Designing an antibody Fv against a bacterial DUF6998 domain-containing protein

The binder covers a surface of the target made of a helical face, neighbouring strands and a short loop. The helical face offers small side chains among longer polar and charged ones, the strands a histidine, an arginine and a valine, and the loop another arginine.

Target sequence: MKHIEQVPAKIREIYKIVSELEDMFGRHFTPDGHMVGSIGEVLAAYHYNLELLPASAERHDAVTKDGINVQIKATQARTIGLRSKPEHLIVLHLRKDGTNVEVFNGPGKLAWEQAGKLQKNGQRSIGVAKLSQIMEALNDKVKLPRKP

Starting design: VH: DVQLQESGPSLVKPSQTLSLTCSVTGDTKTILFWSWIRKFPGNRLEYMGYVFDSELIDYNPSLKSRISITRDTSKNQYYLDLNSVTTEDTATYYCANFLAEYWGQGTLVTVSA VL: DIVLTQSPATLSVTPGNSVSLSCRASQSVSILFHWYQQKSHESPRLLIKYAKTLQSGIPSRFSGSGSGTDFTLSINSVETEDFGMYFCQQASDDTLTFGGGTKLEIK

HC and LC mark the binder's heavy and light chains, numbered sequentially along each chain rather than by an antibody scheme. The target's helical face includes Gln114 and the stretch from Val128 to Ala137, its strands carry His93, Arg95 and Val101, and its loop runs from Gln76 to Arg78. All structures and binding outcomes here come from prediction, and none has been measured.

1. The first mutant is HC E55K/F98T. HC Glu55, in CDR-H2, only grazes the target from His93 to Lys96, while HC Phe98, in CDR-H3, rests on target Ala129 and Gln133. One would expect this mutant to bind far more weakly than the starting design. No reliable binding mode emerges. Lysine brings positive charge toward target Arg95 and Lys96, and threonine offers much less nonpolar surface than phenylalanine, so either could be responsible.

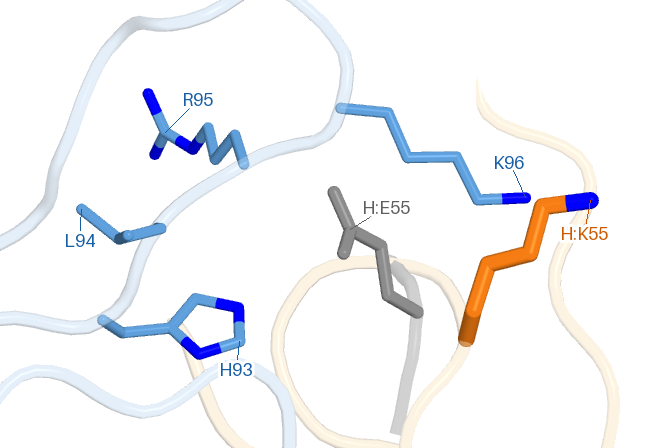
HC E55K beside target His93, Leu94, Arg95 and Lys96, with the old side chain in gray, the new one in orange and the target's residues in blue. Here and below, any dashes link polar atoms that lie close in one sampled model; the text goes by what most predictions agree on, which may be fewer bonds.

2. HC L56H replaces a CDR-H2 leucine that lies against target Gln76, Ala77, Arg78 and His93. The predicted change in binding is a large decrease. The model cannot place the binder with confidence. A rigid, polar ring probably fits poorly where an aliphatic side chain nestles between the target's loop and strand.

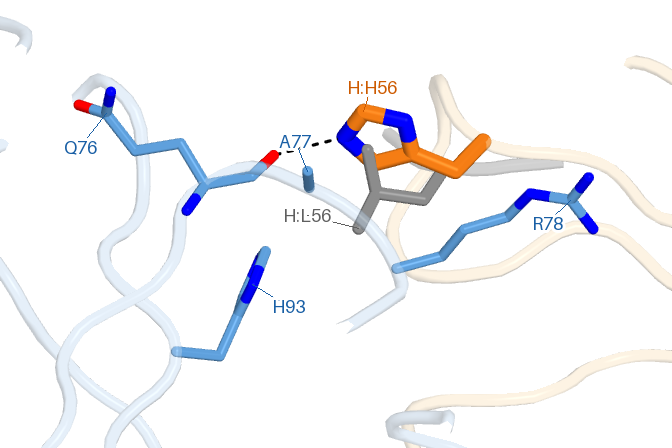
HC L56H with target Gln76, Ala77, Arg78 and His93.

3. HC E55D/F98L returns to the glutamate at the edge of target His93 and the phenylalanine on target Ala129 and Gln133. The pair is predicted to make the Fv bind better, and it is carried forward. HC Asp55 hydrogen-bonds to target His93 and HC Leu98 keeps both packing partners, although LC Ala91 loses its backbone hydrogen bond to target Gln133. The shorter acid may position its carboxylate better while leucine preserves the nonpolar contact, but their contributions cannot be separated.

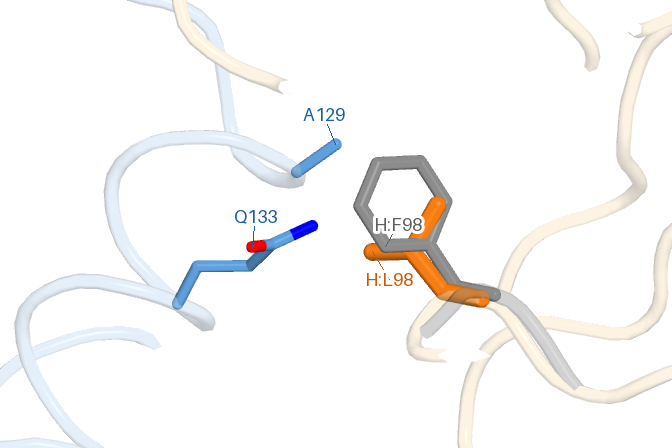
HC F98L with target Ala129 and Gln133.

4. HC L32V/D53L alters a CDR-H1 leucine that touches target Val101 and a CDR-H2 aspartate that forms a salt bridge with target Arg95. In the prediction, this is a large step back from the best design so far. There is no dependable model of the complex. Leucine cannot pair with arginine's charge, and the shorter valine may fall short of its partner.

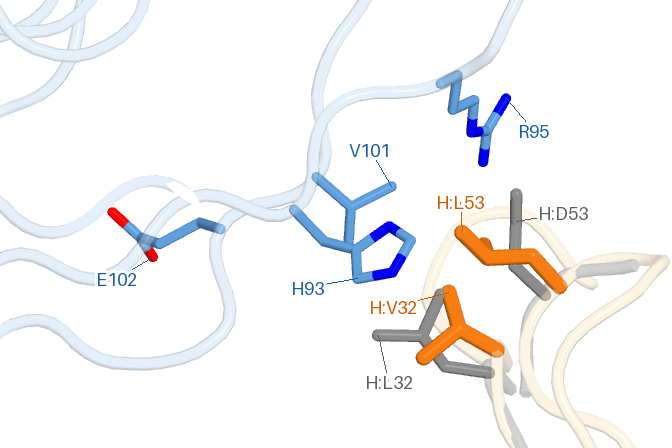
HC D53L and L32V with target His93, Arg95, Val101 and Glu102.

5. LC S30D changes a CDR-L1 serine that hydrogen-bonds to target Gln114. Predicted affinity roughly matches that of the best design so far, and the mutation is not kept. Aspartate retains the hydrogen bond and adds some packing, while a salt bridge appears elsewhere between LC Asp94 and target Arg78. Either small polar residue seems to serve here, and extra contacts need not bring a gain.

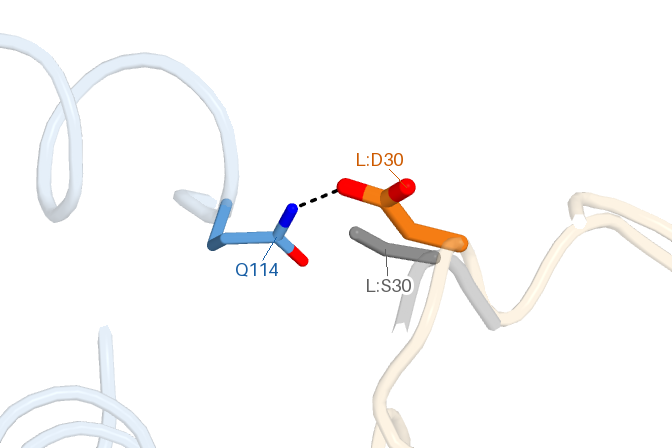
LC S30D with target Gln114.

6. This mutant combines HC L56Y with LC S92T. HC Leu56 currently contacts target Gln76, Ala77 and His93, and the backbone of LC Ser92 hydrogen-bonds to target Lys130. We would expect much weaker binding than with the best design so far. The binder finds no convincing placement. Together with mutant 2, this suggests that rings fit badly at HC 56, though the threonine may also contribute.

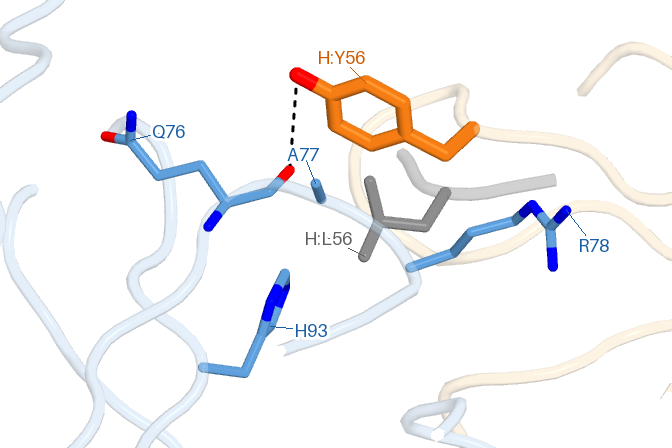
HC L56Y with target Gln76, Ala77, Arg78 and His93.

7. HC L98H and LC L32R replace two leucines, the first against target Ala129 and Gln133, the second against target Lys130. Computed binding falls sharply. The prediction yields no trustworthy complex. Both mutations put polar groups into packing positions, and the arginine would also bring positive charge close to the target's lysine.

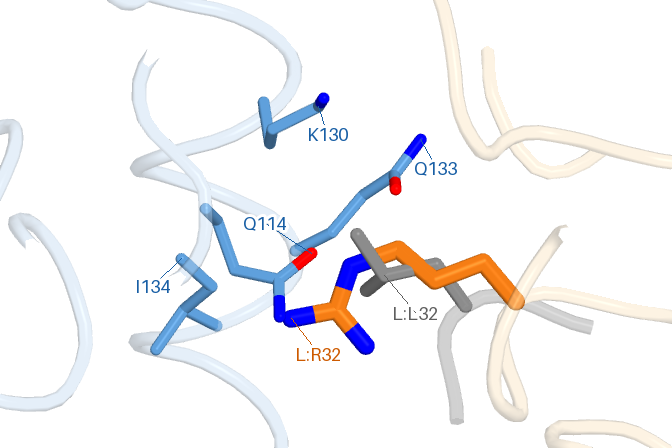
LC L32R with target Gln114, Lys130, Gln133 and Ile134.

8. LC A91S adds a hydroxyl to a CDR-L3 alanine that now only brushes target Lys130 and Gln133. This is predicted to make the binder hold the target better, and it joins HC E55D/F98L in the best design so far. LC Ser91 hydrogen-bonds to target Gln133 through both backbone and side chain. HC Leu99 and LC Leu32 gain packing on that glutamine as LC His34 loses its hydrogen bond to it, and the bridge from LC Asp94 to target Arg78 appears again. A small hydroxyl probably suits the site because it can satisfy the glutamine's amide without crowding it.

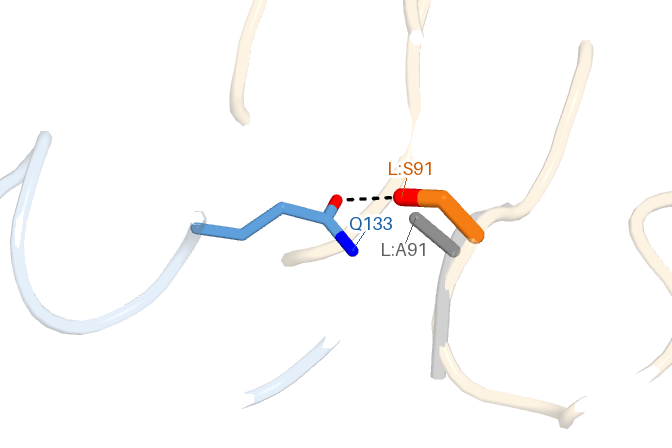
LC A91S with target Gln133.

9. HC F33L and LC Y50F alter two aromatic residues. HC Phe33 covers target Val128, Ala129 and Ser132, while LC Tyr50 lies along target Gln133, Glu136 and Ala137, hydrogen-bonding to Glu136 and the backbone of Gln133. The modelled result is a regression from the best design so far. HC Leu33 reaches only target Ala129, and LC Phe50 stays on target Gln133 and Ala137 but loses both hydrogen bonds. Reduced packing, the missing hydroxyl or both could explain the decline.

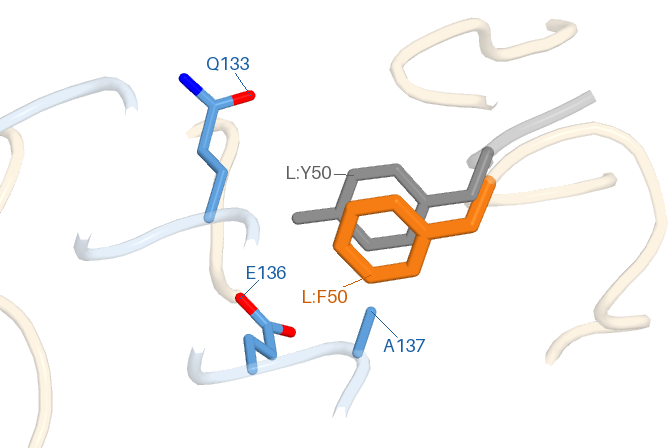
LC Y50F with target Gln133, Glu136 and Ala137.

10. HC L98G/L99N changes adjacent CDR-H3 leucines, both touching target Gln133 and the first also Ala129. Predicted affinity is far below that of the best design so far. No clear binding arrangement is found. Glycine removes a side chain and loosens the loop, while asparagine is polar, so the pair probably dismantles the nonpolar surface that meets the helix.

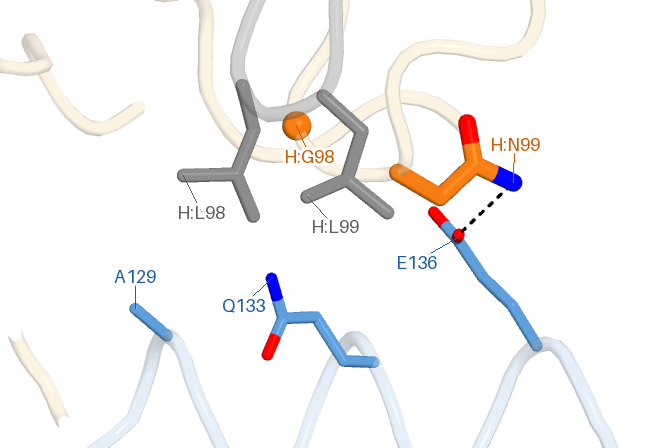
HC L99N and L98G with target Ala129, Gln133 and Glu136.

11. LC K49V replaces a framework lysine that forms a salt bridge with target Glu136. The mutant would be expected to bind much more weakly than the best design so far. Valine makes no lasting contact with the target, and LC Leu32 slips off target Gln133. The lost charge pair is the likely cause, especially since HC Glu101 also sits near target Glu136 in the starting design and the lysine may offset their repulsion. A framework residue can matter as much as one in a CDR.

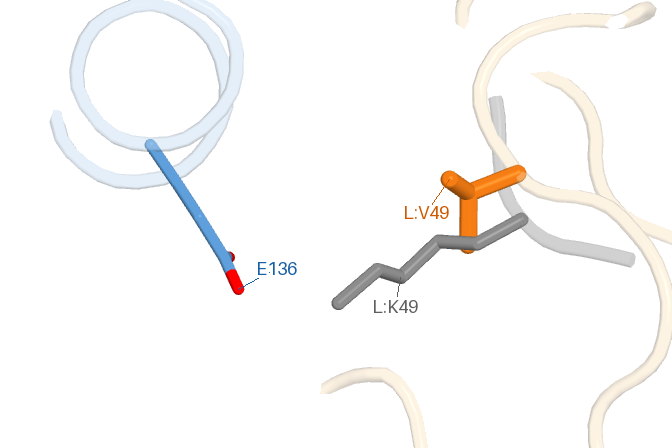
LC K49V with target Glu136.

12. HC F33L now appears alone, replacing the ring that spans target Val128, Ala129 and Ser132. The computed effect on binding is a decrease. Leucine again keeps only target Ala129, and nearby contacts shift, with CDR-H2 gaining some at target Arg78 and HC Leu98 leaving target Gln133. A broad ring apparently covers these small residues better. This mutation could by itself account for mutant 9, so the cost of LC Y50F remains uncertain.

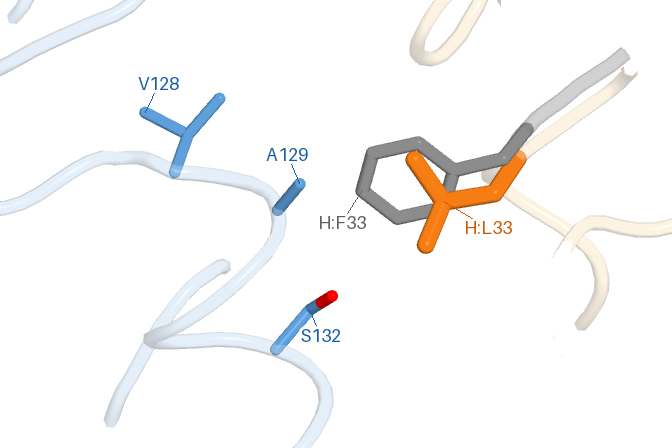
HC F33L with target Val128, Ala129 and Ser132.

13. HC D53S/L56I changes the aspartate paired with target Arg95 and the leucine on target Gln76, Ala77 and His93. These mutations are predicted to make the Fv bind worse. HC Ser53 packs against and hydrogen-bonds to target His93, but the salt bridge is gone. HC Ile56 contacts target Ala77, Arg78, His93 and Val128. Since the isoleucine still packs well, the lost charge is a plausible cause, although neither mutation is tested alone.

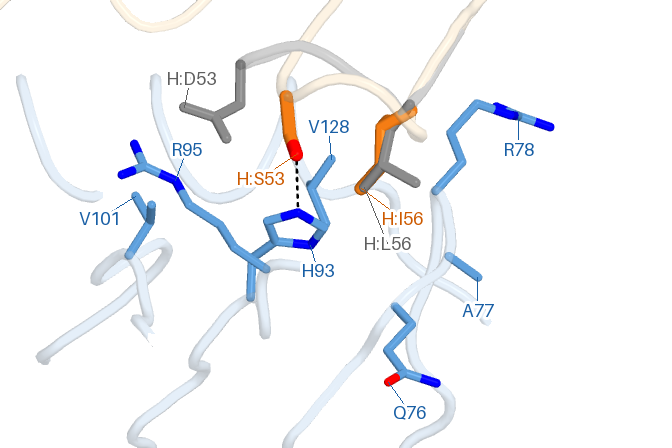
HC L56I and D53S with target Gln76, Ala77, Arg78, His93, Arg95, Val101 and Val128.

14. LC I31N/L32F alters two CDR-L1 neighbours. LC Ile31 has no persistent contact with the target, and LC Leu32 touches target Lys130 and Gln133. The prediction is an improvement on the best design so far, and both mutations are carried forward. LC Phe32 keeps those partners and extends to target Gln114 and Ile134, while LC Asn31 stays clear of the target. HC Asp53 also gains packing on target Arg95. The larger ring probably fills space that leucine leaves open, though an indirect effect of the asparagine cannot be excluded.

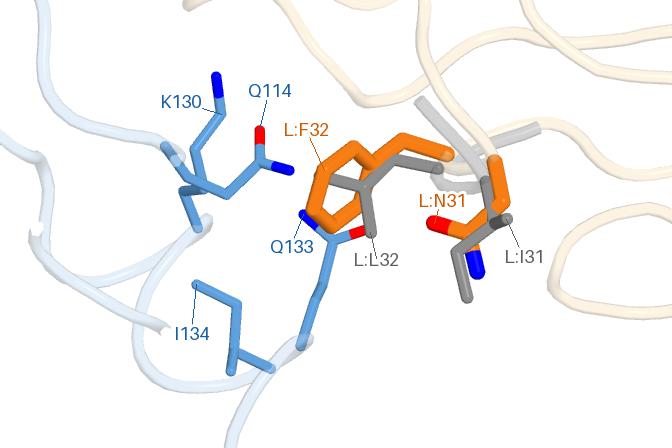
LC L32F and I31N with target Gln114, Lys130, Gln133 and Ile134.

15. HC T30A/I31D changes two CDR-H1 residues that have no stable contact with the target. Modelled affinity is about level with the best design so far, which stays as it is. Neither new residue engages the target, which probably explains why even an added charge is tolerated.

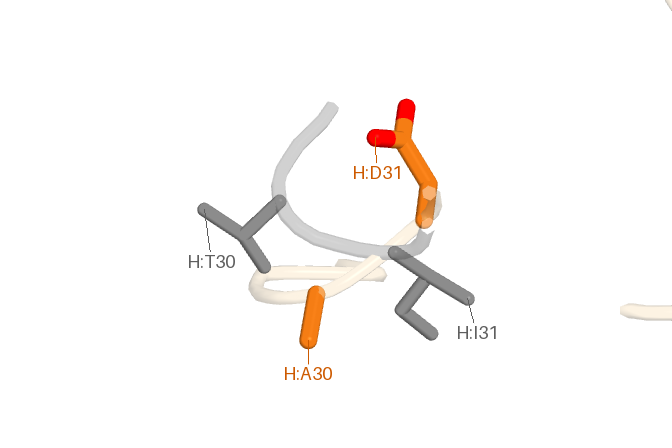
HC T30A and I31D, with no target residue near enough to be drawn.

16. HC F33W and LC D94I replace the phenylalanine over target Val128, Ala129 and Ser132 and the CDR-L3 aspartate paired with target Arg78. One would expect weaker binding than with the best design so far. HC Trp33 keeps all its partners and adds a hydrogen bond to target Ser132, whereas LC Ile94 only skims target Arg78 and Thr79. HC Leu56 also loses target Gln76, and HC Leu98 loses target Gln133. The broken salt bridge may be responsible, or the bulkier tryptophan may displace its neighbours.

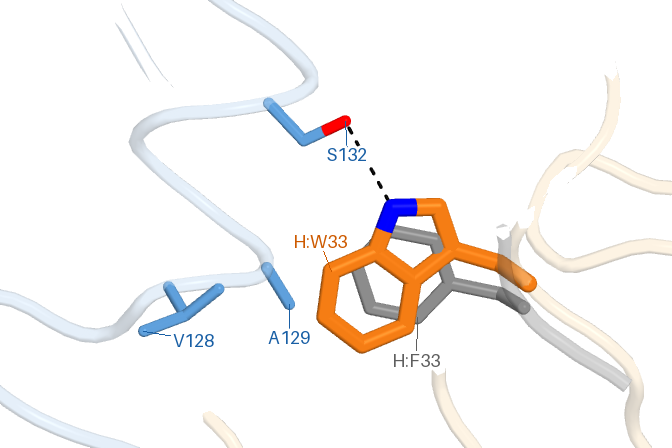
HC F33W with target Val128, Ala129 and Ser132.

17. HC L32W/D53Y puts large aromatics in place of the leucine on target Val101 and the aspartate that touches target His93 and pairs with Arg95. The predicted change in binding is a steep drop. HC Trp32 makes no sustained contact, and HC Tyr53 lies against target Arg95 and Val101. HC Asp55 takes over a salt bridge to target Arg95, apparently without compensating. Every replacement of HC Asp53 accompanies a predicted loss, which suggests that the acid matters, although each comes with a second mutation.

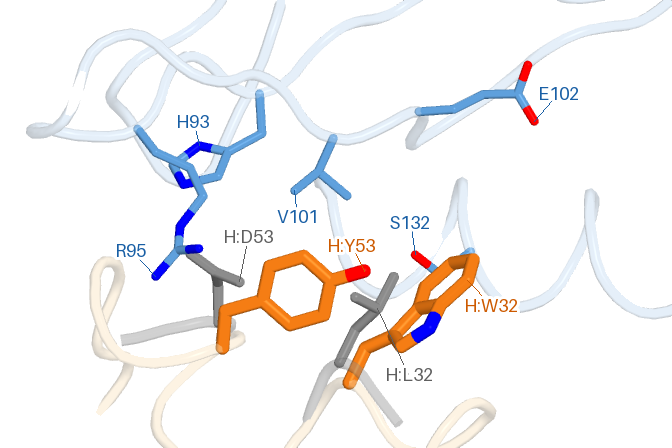
HC D53Y and L32W with target His93, Arg95, Val101, Glu102 and Ser132.

The best design overall is mutant 14, carrying HC E55D/F98L and LC I31N/L32F/A91S. It is predicted to bind far better than the starting design, and its interface is modelled with confidence.

Final design: VH: DVQLQESGPSLVKPSQTLSLTCSVTGDTKTILFWSWIRKFPGNRLEYMGYVFDSDLIDYNPSLKSRISITRDTSKNQYYLDLNSVTTEDTATYYCANLLAEYWGQGTLVTVSA VL: DIVLTQSPATLSVTPGNSVSLSCRASQSVSNFFHWYQQKSHESPRLLIKYAKTLQSGIPSRFSGSGSGTDFTLSINSVETEDFGMYFCQQSSDDTLTFGGGTKLEIK

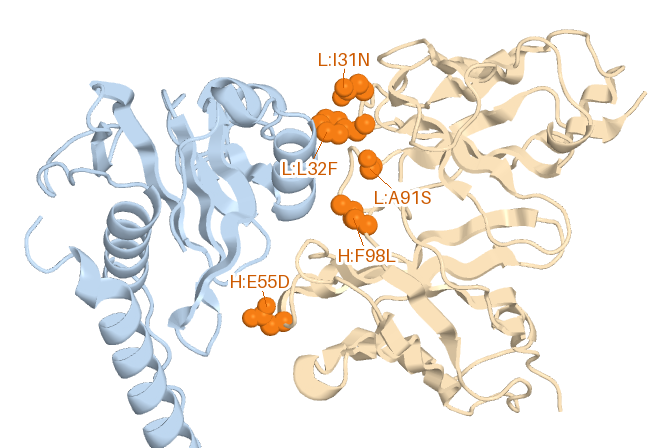
The whole final complex, with the target in pale blue, the binder in pale orange and the side chains that differ from the start as orange spheres.

On the target's helical face, the predictions favor surrounding Gln133 with nonpolar packing and well-placed hydrogen bonds. Leucines at HC 98 and 99 and phenylalanine at LC 32 supply the packing, while serine at LC 91 and tyrosine at LC 50 supply the bonds. Phenylalanine at HC 33 covers target Val128, Ala129 and Ser132. Toward the strands and loop, the favored residues are leucine at HC 56, leucine at HC 32 against target Val101, and aspartate at HC 55 beside target His93.

The predictions also favor complementary charges: LC Lys49 for target Glu136, HC Asp53 for target Arg95, and LC Asp94, joined by HC Asp58 in the final model, for target Arg78. They argue most directly against removing the LC 49 lysine, shrinking HC 33 to leucine or putting histidine at HC 56. On the weaker evidence of paired mutations, they also disfavor losing the acids at HC 53 and LC 94, placing tyrosine at HC 56 or positive charge at HC 55 or LC 32, and making the CDR-H3 leucines small or polar.